Nanobody mutations against a cyanobacterial DUF2949 protein

The nanobody covers a mostly helical surface of a DUF2949 domain-containing protein from Cyanophyceae, where aromatic and aliphatic side chains lie beside acidic ones. All structures and effects on binding described here come from computation, not experiment.

Target sequence: MPEPTHLIQFLTDELQVSSNSIALALQHCEQSPNLLPIVLWQYGLINLTELEQTFDWMAASTCVVSNLHYICPS

Starting nanobody: ELQLVESGGGLVQAGGSLTVSCAASGFTFSDHLMGWSRQAPGKERELVAYISSKGNALYEDTVKGRFTISRDNAKNTLYLQMNSLKPEDTAMYYCARADEYIVGVLYWGQGTQVTVSG

Predicted starting complex, target first:
Amino acid sequence: MPEPTHLIQFLTDELQVSSNSIALALQHCEQSPNLLPIVLWQYGLINLTELEQTFDWMAASTCVVSNLHYICPS
Amino acid sequence: ELQLVESGGGLVQAGGSLTVSCAASGFTFSDHLMGWSRQAPGKERELVAYISSKGNALYEDTVKGRFTISRDNAKNTLYLQMNSLKPEDTAMYYCARADEYIVGVLYWGQGTQVTVSG
């Protein structure tokens, strides 16, 4: 699972989600941050296409670590 | 017509394993984000595991490492493999599909009961 700051940076930089929207969603997923993308979608802060992109980004980030490469599970 | 039909629930001892299935029809299965939610007696329905159209999965913290969501696009079927089951996993398990047009809306099936004893 990527660190929260990397996920937040992806949401702001790639998906253009406002910091206020992210703060709202974080208040509602304090106990399960792995589900932040779904919470964002449930509040209408990202659309379904953006939700899919976030799933893909999180999977890719888990598969790539620093200068070491490993095959992503498929 | 959209249909989601869950099956495979039952009674299992703590530490045991069980796979629940969701047969889907009425839409292009391979194009949709889908997942599993559960509702324990007296509690609100909670997200468990969700999988993108491309097969990438996210898990609720308490099931990560024990549960595996998967999809078989050839059979239009969604699976949840549950290992190392605990009494706290006892719930009605619902198959869900994200609505393509209305943000935040999930369609659900009827549910399948999983009961973990011991």

Numbering is sequential along each chain, not by an antibody scheme. Mutations are always in the binder and are made on the template, the best design so far.

1. What do L58I, V103T and L106F do together? Binder L58 touches target P37, F55 and M58, V103 meets target W41 and G44, and L106 also rests on W41. The design is predicted to bind better and becomes the template. I58 trades target P37 for L35 and I38, T103 keeps the same partners, and F106 adds target Q42. Wider packing may explain the gain, though no single mutation can be credited.

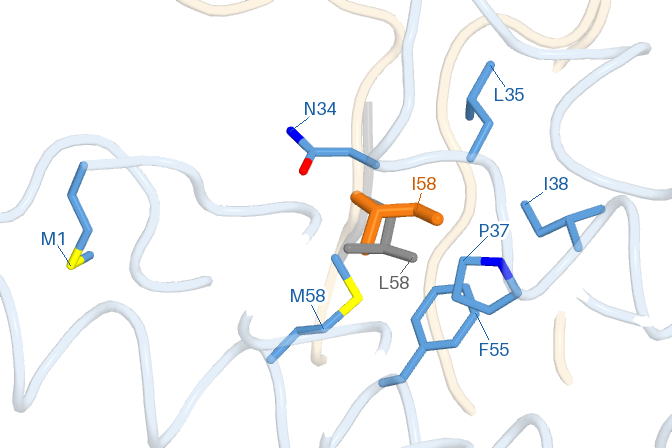
L58I is shown with target M1, N34, L35, P37, I38, F55 and M58, with the old side chain gray, the new one orange and the target blue. In every panel, a dashed line is a polar contact in that particular model; the text follows the consensus of the predictions, so the two can differ.

2. How does L33Q fare, given that this CDR1 leucine lies against target L51, E52 and F55? The predicted effect is strongly negative. Glutamine hydrogen-bonds to the backbone of target L48 but leaves L51 and F55, and the polar bond probably cannot repay the lost hydrophobic contact.

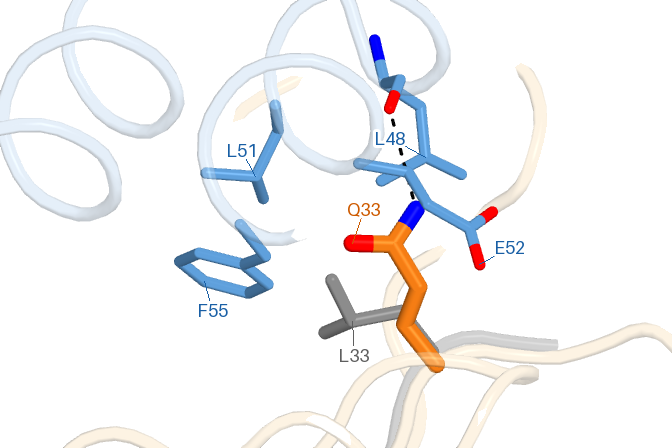
L33Q is shown among target L48, L51, E52 and F55.

3. What follows from S53K, K54R and F106H? Binder S53 hydrogen-bonds to target E52, K54 forms a salt bridge with target D56, and F106 touches target W41 and Q42. The calculation disfavors the set. R54 keeps the bridge and T103 gains target N47, but K53 loses the hydrogen bonds and H106 loses Q42. Either loss could contribute.

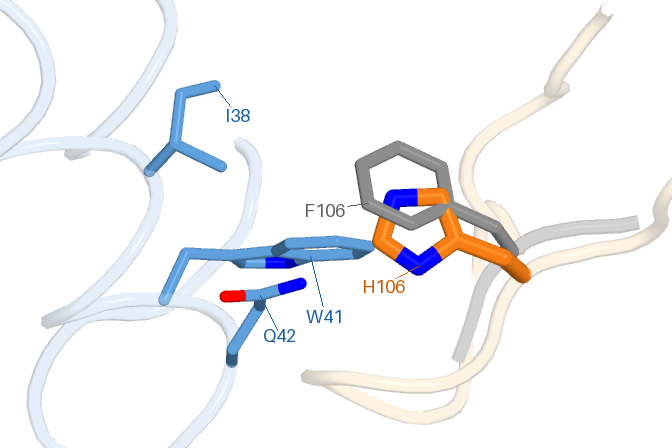
F106H appears beside target I38, W41 and Q42.

4. Does I102R matter, at a CDR3 position that only grazes target W41? Predicted binding is about the same, and the template stays. Arginine makes equally little contact, so its charge probably has little to act on.

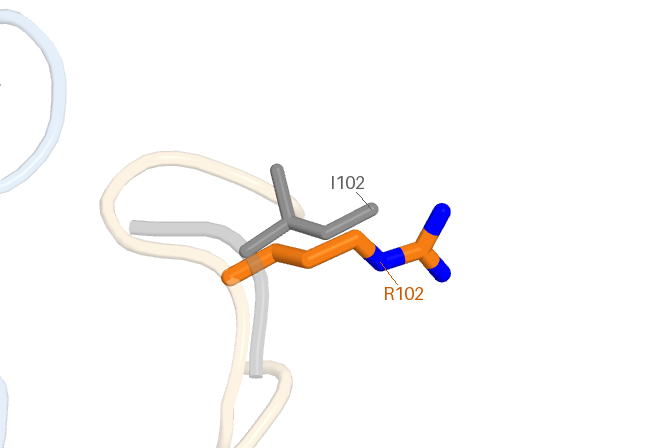
I102R is shown, with no target residue close enough to draw.

5. What happens with S52V and I58L in CDR2? Binder S52 touches target F55, while I58 spans target L35, I38, F55 and M58. The pair is predicted to impair binding. L58 returns to target P37 at the expense of L35 and I38. V52 adds contact with target E52, but binder S53 loses its hydrogen bonds there. Isoleucine's branching may suit position 58 better, although valine could share the blame.

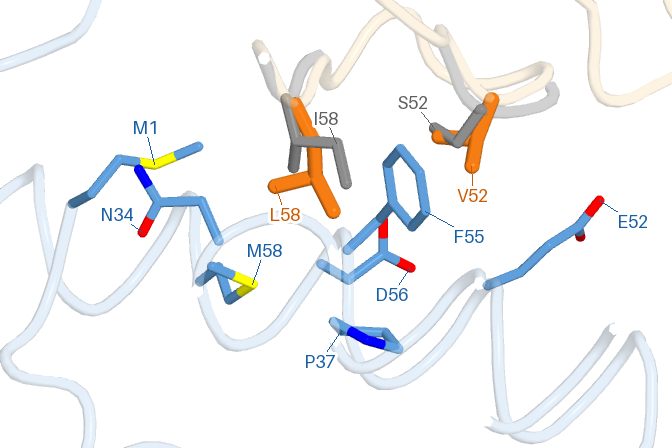
I58L and S52V are shown with target residues including P37, E52, F55 and M58.

6. How do S52I, I102L and F106T combine? Binder S52 meets target F55, I102 brushes target W41, and F106 lies on W41 and Q42. This is a far poorer predicted binder. T106 scarcely reaches W41. I52 retains F55, but binder Y50 loses it, and binder L33 exchanges target L51 and F55 for L48. Weaker packing around both target aromatics is a plausible cause.

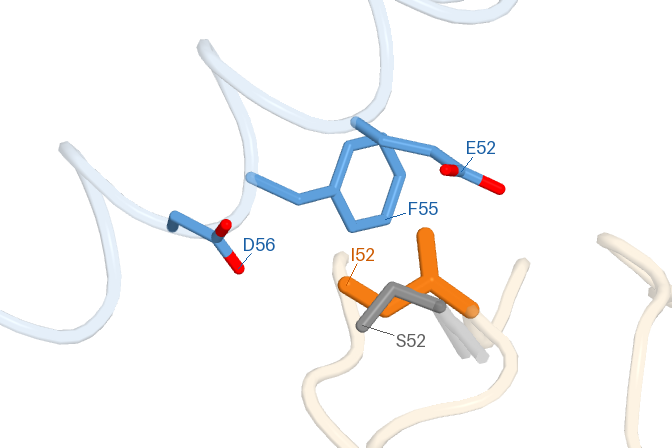
S52I appears with target E52, F55 and D56.

7. What comes of Y50I, I102Y and T103K? Binder Y50 contacts target I38 and F55, I102 skims target W41, and T103 touches W41 and G44. The design is predicted to bind worse. I50 keeps both partners, Y102 stays peripheral, and K103 adds target I46 and N47. However, binder framework residue L47 loses target L35 and I38, which may outweigh the additions.

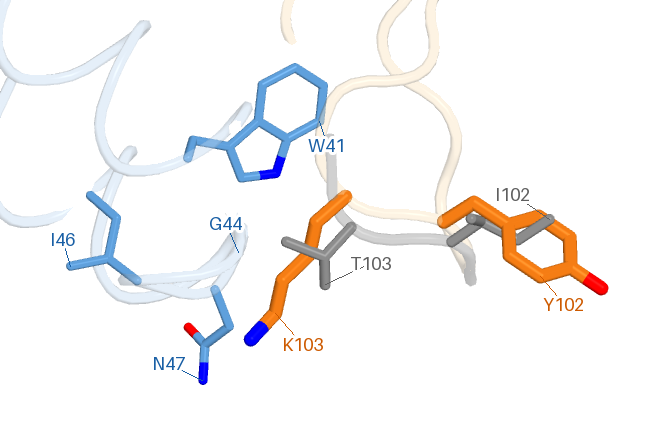
T103K and I102Y are shown with target W41, G44, I46 and N47.

8. What does F106P do alone, replacing the ring that sits against target W41 and Q42? Its predicted effect is negative. Proline keeps W41 but not Q42, while binder E100 picks up target L48. The smaller side chain probably covers this patch less well, and it may also constrain the loop.

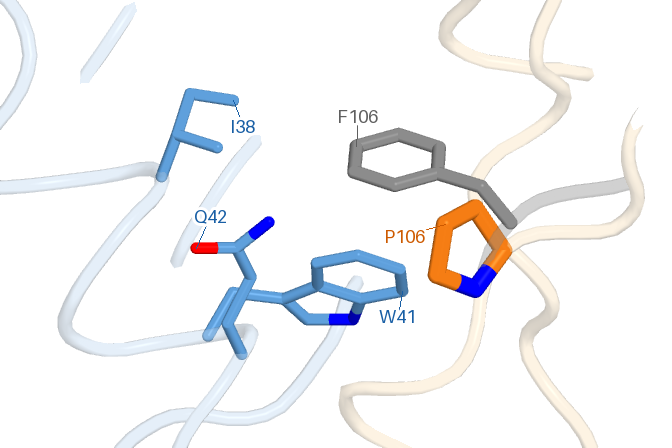
F106P appears next to target I38, W41 and Q42.

9. How does I51Y turn out, where the isoleucine hardly reaches target F55? It is disfavored by the calculation. Tyrosine makes just as little contact, so the contacts do not explain the result.

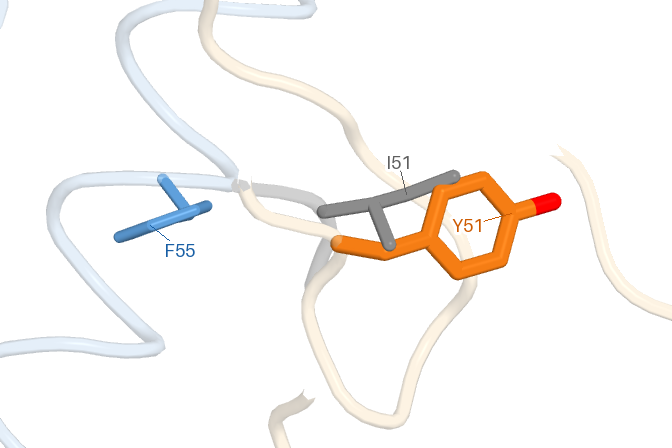
I51Y is shown with target F55.

10. What is the effect of Y50F, I102V and F106H? Binder Y50 rests on target I38 and F55, I102 grazes target W41, and F106 covers W41 and Q42. Together they are predicted to impair binding. F50 keeps its partners and binder E100 gains target L48, but neither V102 nor H106 holds a steady contact. Losing the packing at 106 is a likely cause, though it is not isolated here.

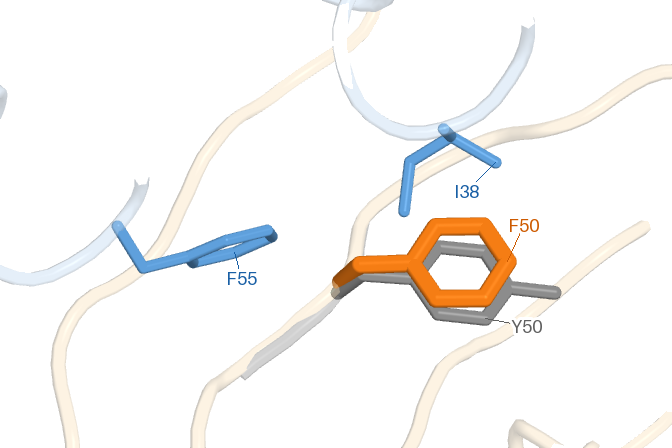
Y50F appears with target I38 and F55.

11. What do N56Y and A98P bring? Binder N56 touches target F55 and A59 and hydrogen-bonds to target D56, while A98 meets target W41. The calculation favors the pair, and both enter the template. Y56 gives up the hydrogen bond and lies on target M58 and A59, while P98 adds target L48. Nearby contacts shift too, with binder L33 gaining a backbone hydrogen bond to target E52 and Y50 losing target F55. New hydrophobic contact from either mutation may be responsible.

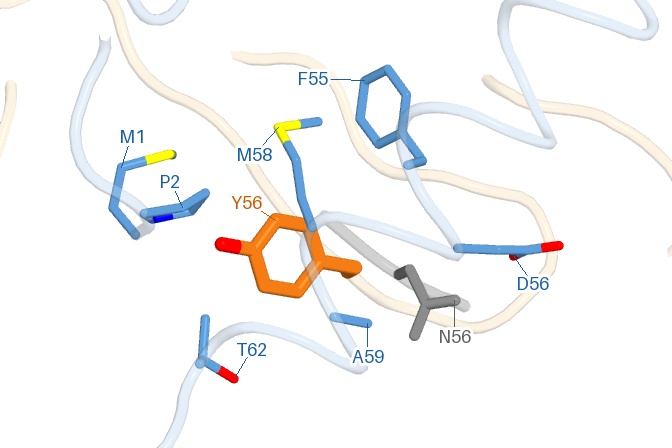
N56Y is shown with target residues including F55, D56, M58 and A59.

12. How does I102R behave on this template, where the isoleucine still only brushes target W41? The prediction is essentially unchanged, and the mutation is not kept. Arginine again stays at the margin, suggesting a tolerant position.

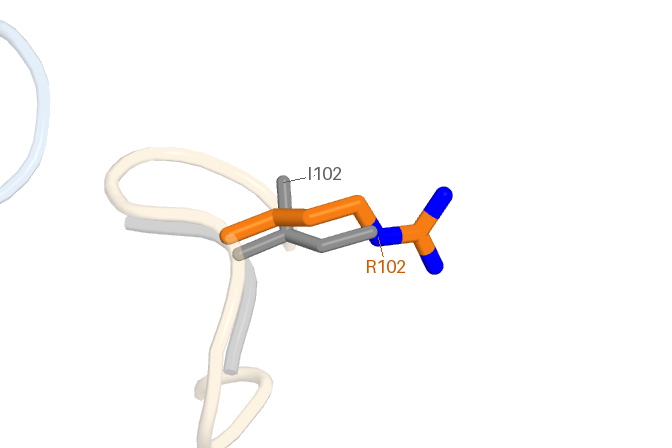
I102R appears without target residues, as none is near enough.

13. What does K54R do by itself, when the lysine both lies against target D56 and forms a salt bridge with it? The predicted effect is neutral, so lysine stays. Arginine preserves the bridge, which suggests that either positive side chain serves.

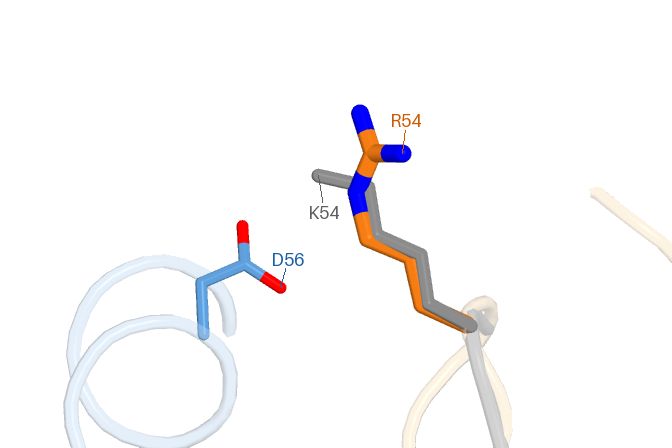
K54R is shown beside target D56.

14. How do L33T, I51L and T103Y fare? Binder L33 touches target L51 and F55, with a backbone hydrogen bond to E52. Binder I51 skims target F55, and T103 meets target W41 and G44. The result is a poorer predicted binder. T33 adds a hydrogen bond to E52 but loses target L51, the new leucine has no stable contact, and Y103 adds target N47. Binder I58 also loses target M1 and M58. As in design 2, a polar residue at 33 may be a poor trade.

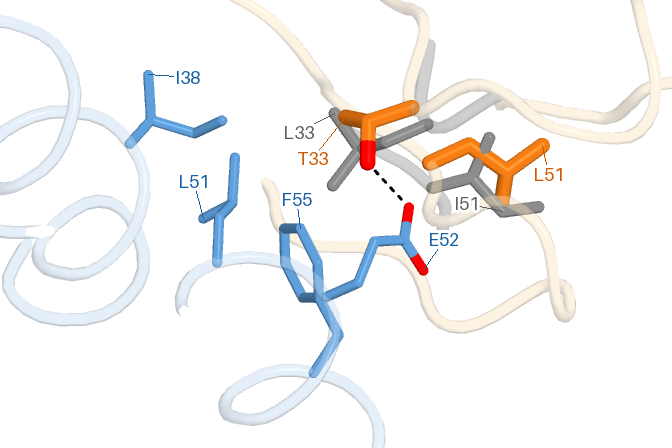
L33T and I51L appear with target I38, L51, E52 and F55.

15. What happens when S52D puts a charge on a residue touching target F55? The design is predicted to bind better and becomes the template. D52 keeps F55 but sits near the like charge of target D56, and binder L33 and S53 lose their hydrogen bonds to target E52. Meanwhile, binder K54 gains target Y70, and Y56 gains target F55 and C63. The benefit may therefore be indirect, arising from how CDR2 settles on the surface.

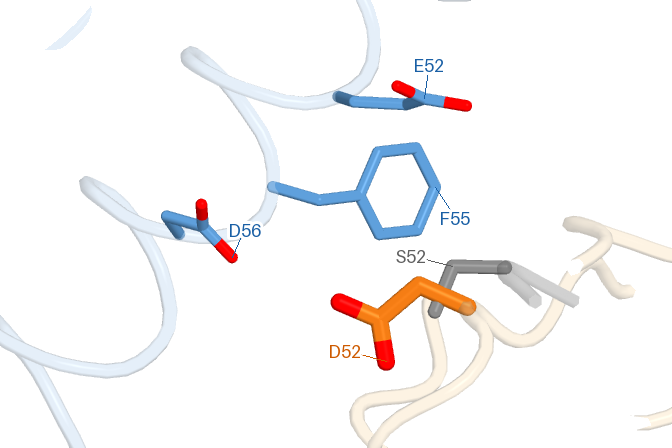
S52D is shown with target E52, F55 and D56.

16. What results from D99Y and F106M? Binder D99 lightly touches target W41 and L48, and F106 lies against W41 and Q42. The predicted effect is negative. Y99 remains marginal, and M106 keeps only W41, with binder L47 taking up Q42. In CDR2, K54 and Y56 lose target Y70, and Y56 also loses target C63. These distant losses may account for the decline.

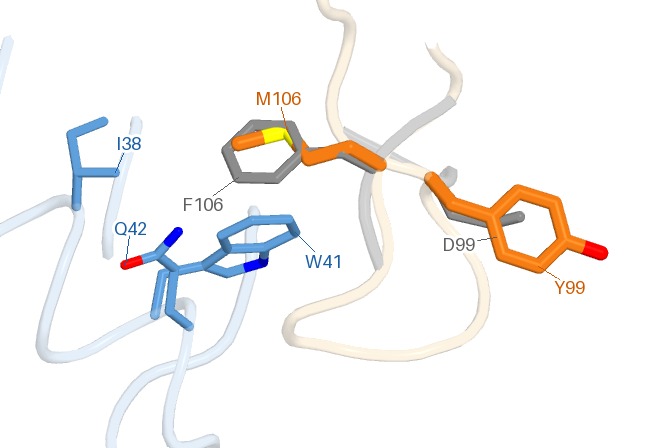
F106M and D99Y appear with target I38, W41 and Q42.

17. And if F106M comes with Y59F and D99T? Binder Y59 grazes target N34 and L35, D99 skims target W41 and L48, and F106 covers W41 and Q42. This design is predicted to bind about as well as the template, which is retained. F59 and T99 stay marginal, M106 again cedes Q42 to binder L47, and binder D61 gains a hydrogen bond to target N34. The CDR2 contacts survive, so methionine seems tolerable in some combinations.

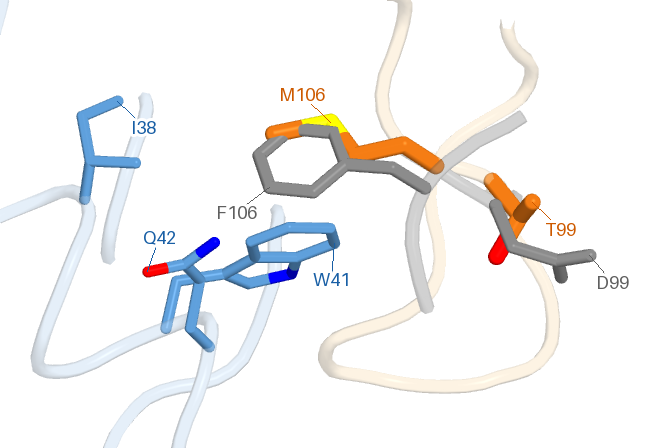
F106M and D99T are shown with target I38, W41 and Q42.

18. What do Y50P and T103S change? Binder Y50 now touches target I38, and T103 meets target W41 and G44. The calculation disfavors the pair. P50 contacts target L35, I38 and F55, while S103 exchanges G44 for a hydrogen bond to the backbone of target I46. Binder L47, K54 and Y56 lose target L35, Y70 and C63, respectively, perhaps because proline distorts the start of CDR2.

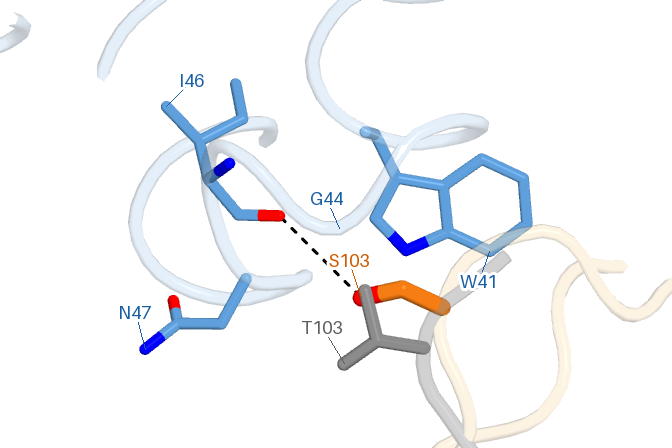
T103S appears among target W41, G44, I46 and N47.

19. How do L33I, Y56N and I102Q play out? Binder L33 touches target L51 and F55, Y56 spreads over target F55, M58, A59, C63, Y70 and C72, and I102 brushes target W41. The design is predicted to bind far worse. I33 keeps its partners and adds target E52, and Q102 stays peripheral, but N56 retains only A59. Binder K54 and P98 also lose target Y70 and L48, respectively. Removing the broad tyrosine contact is the likeliest cause, though it is not tested alone.

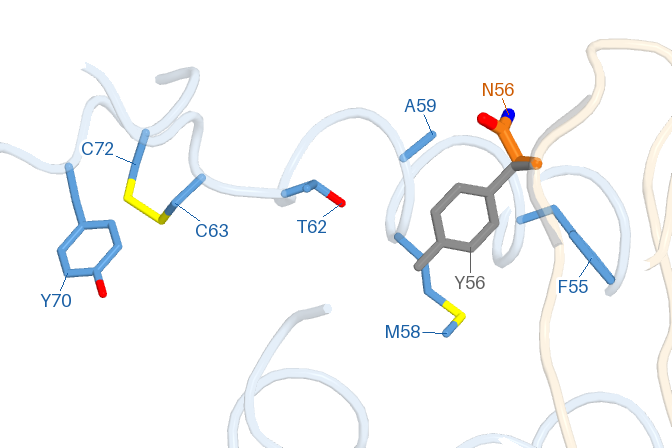
Y56N is shown with target F55, M58, A59, T62, C63, Y70 and C72.

The best overall is design 15, which carries S52D, N56Y, L58I, A98P, V103T and L106F. It is predicted to bind far better than the start, with moderate confidence in the modelled interface.

Final nanobody: ELQLVESGGGLVQAGGSLTVSCAASGFTFSDHLMGWSRQAPGKERELVAYIDSKGYAIYEDTVKGRFTISRDNAKNTLYLQMNSLKPEDTAMYYCARPDEYITGVFYWGQGTQVTVSG

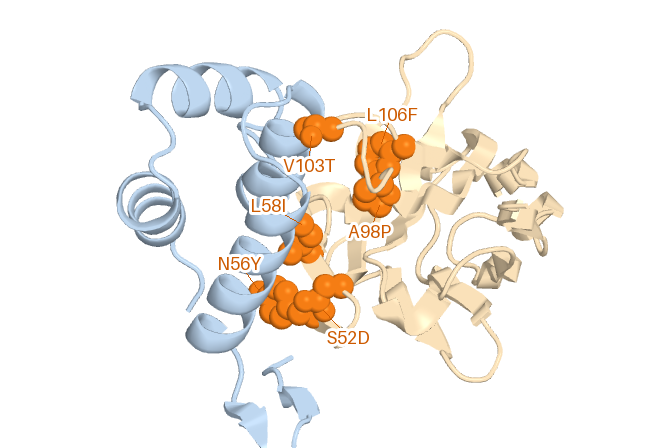
The final complex is shown with the target pale blue, the binder pale orange and the side chains that differ from the start as orange spheres.

The predictions favor a binder that covers the hydrophobic patches around target F55 and W41. Around F55, they favor leucine at binder position 33, tyrosine at 56 and isoleucine at 58, with binder L47 and Y50 covering nearby target I38. Aspartate is preferred to serine at 52, and either lysine or arginine at 54 pairs with target D56. Around W41, the favored set is binder P98, T103 and F106. Of the retained mutations, only S52D earns its place alone, while the others arrive in groups.

The calculation disfavors tyrosine at binder position 51, proline at 106, and designs with a polar residue at 33. Combinations that replace Y50, or put valine or isoleucine at 52 or histidine or threonine at 106, are also poorer predicted binders. On this surface, the predictions generally favor keeping broad hydrophobic contact over trading it for a hydrogen bond.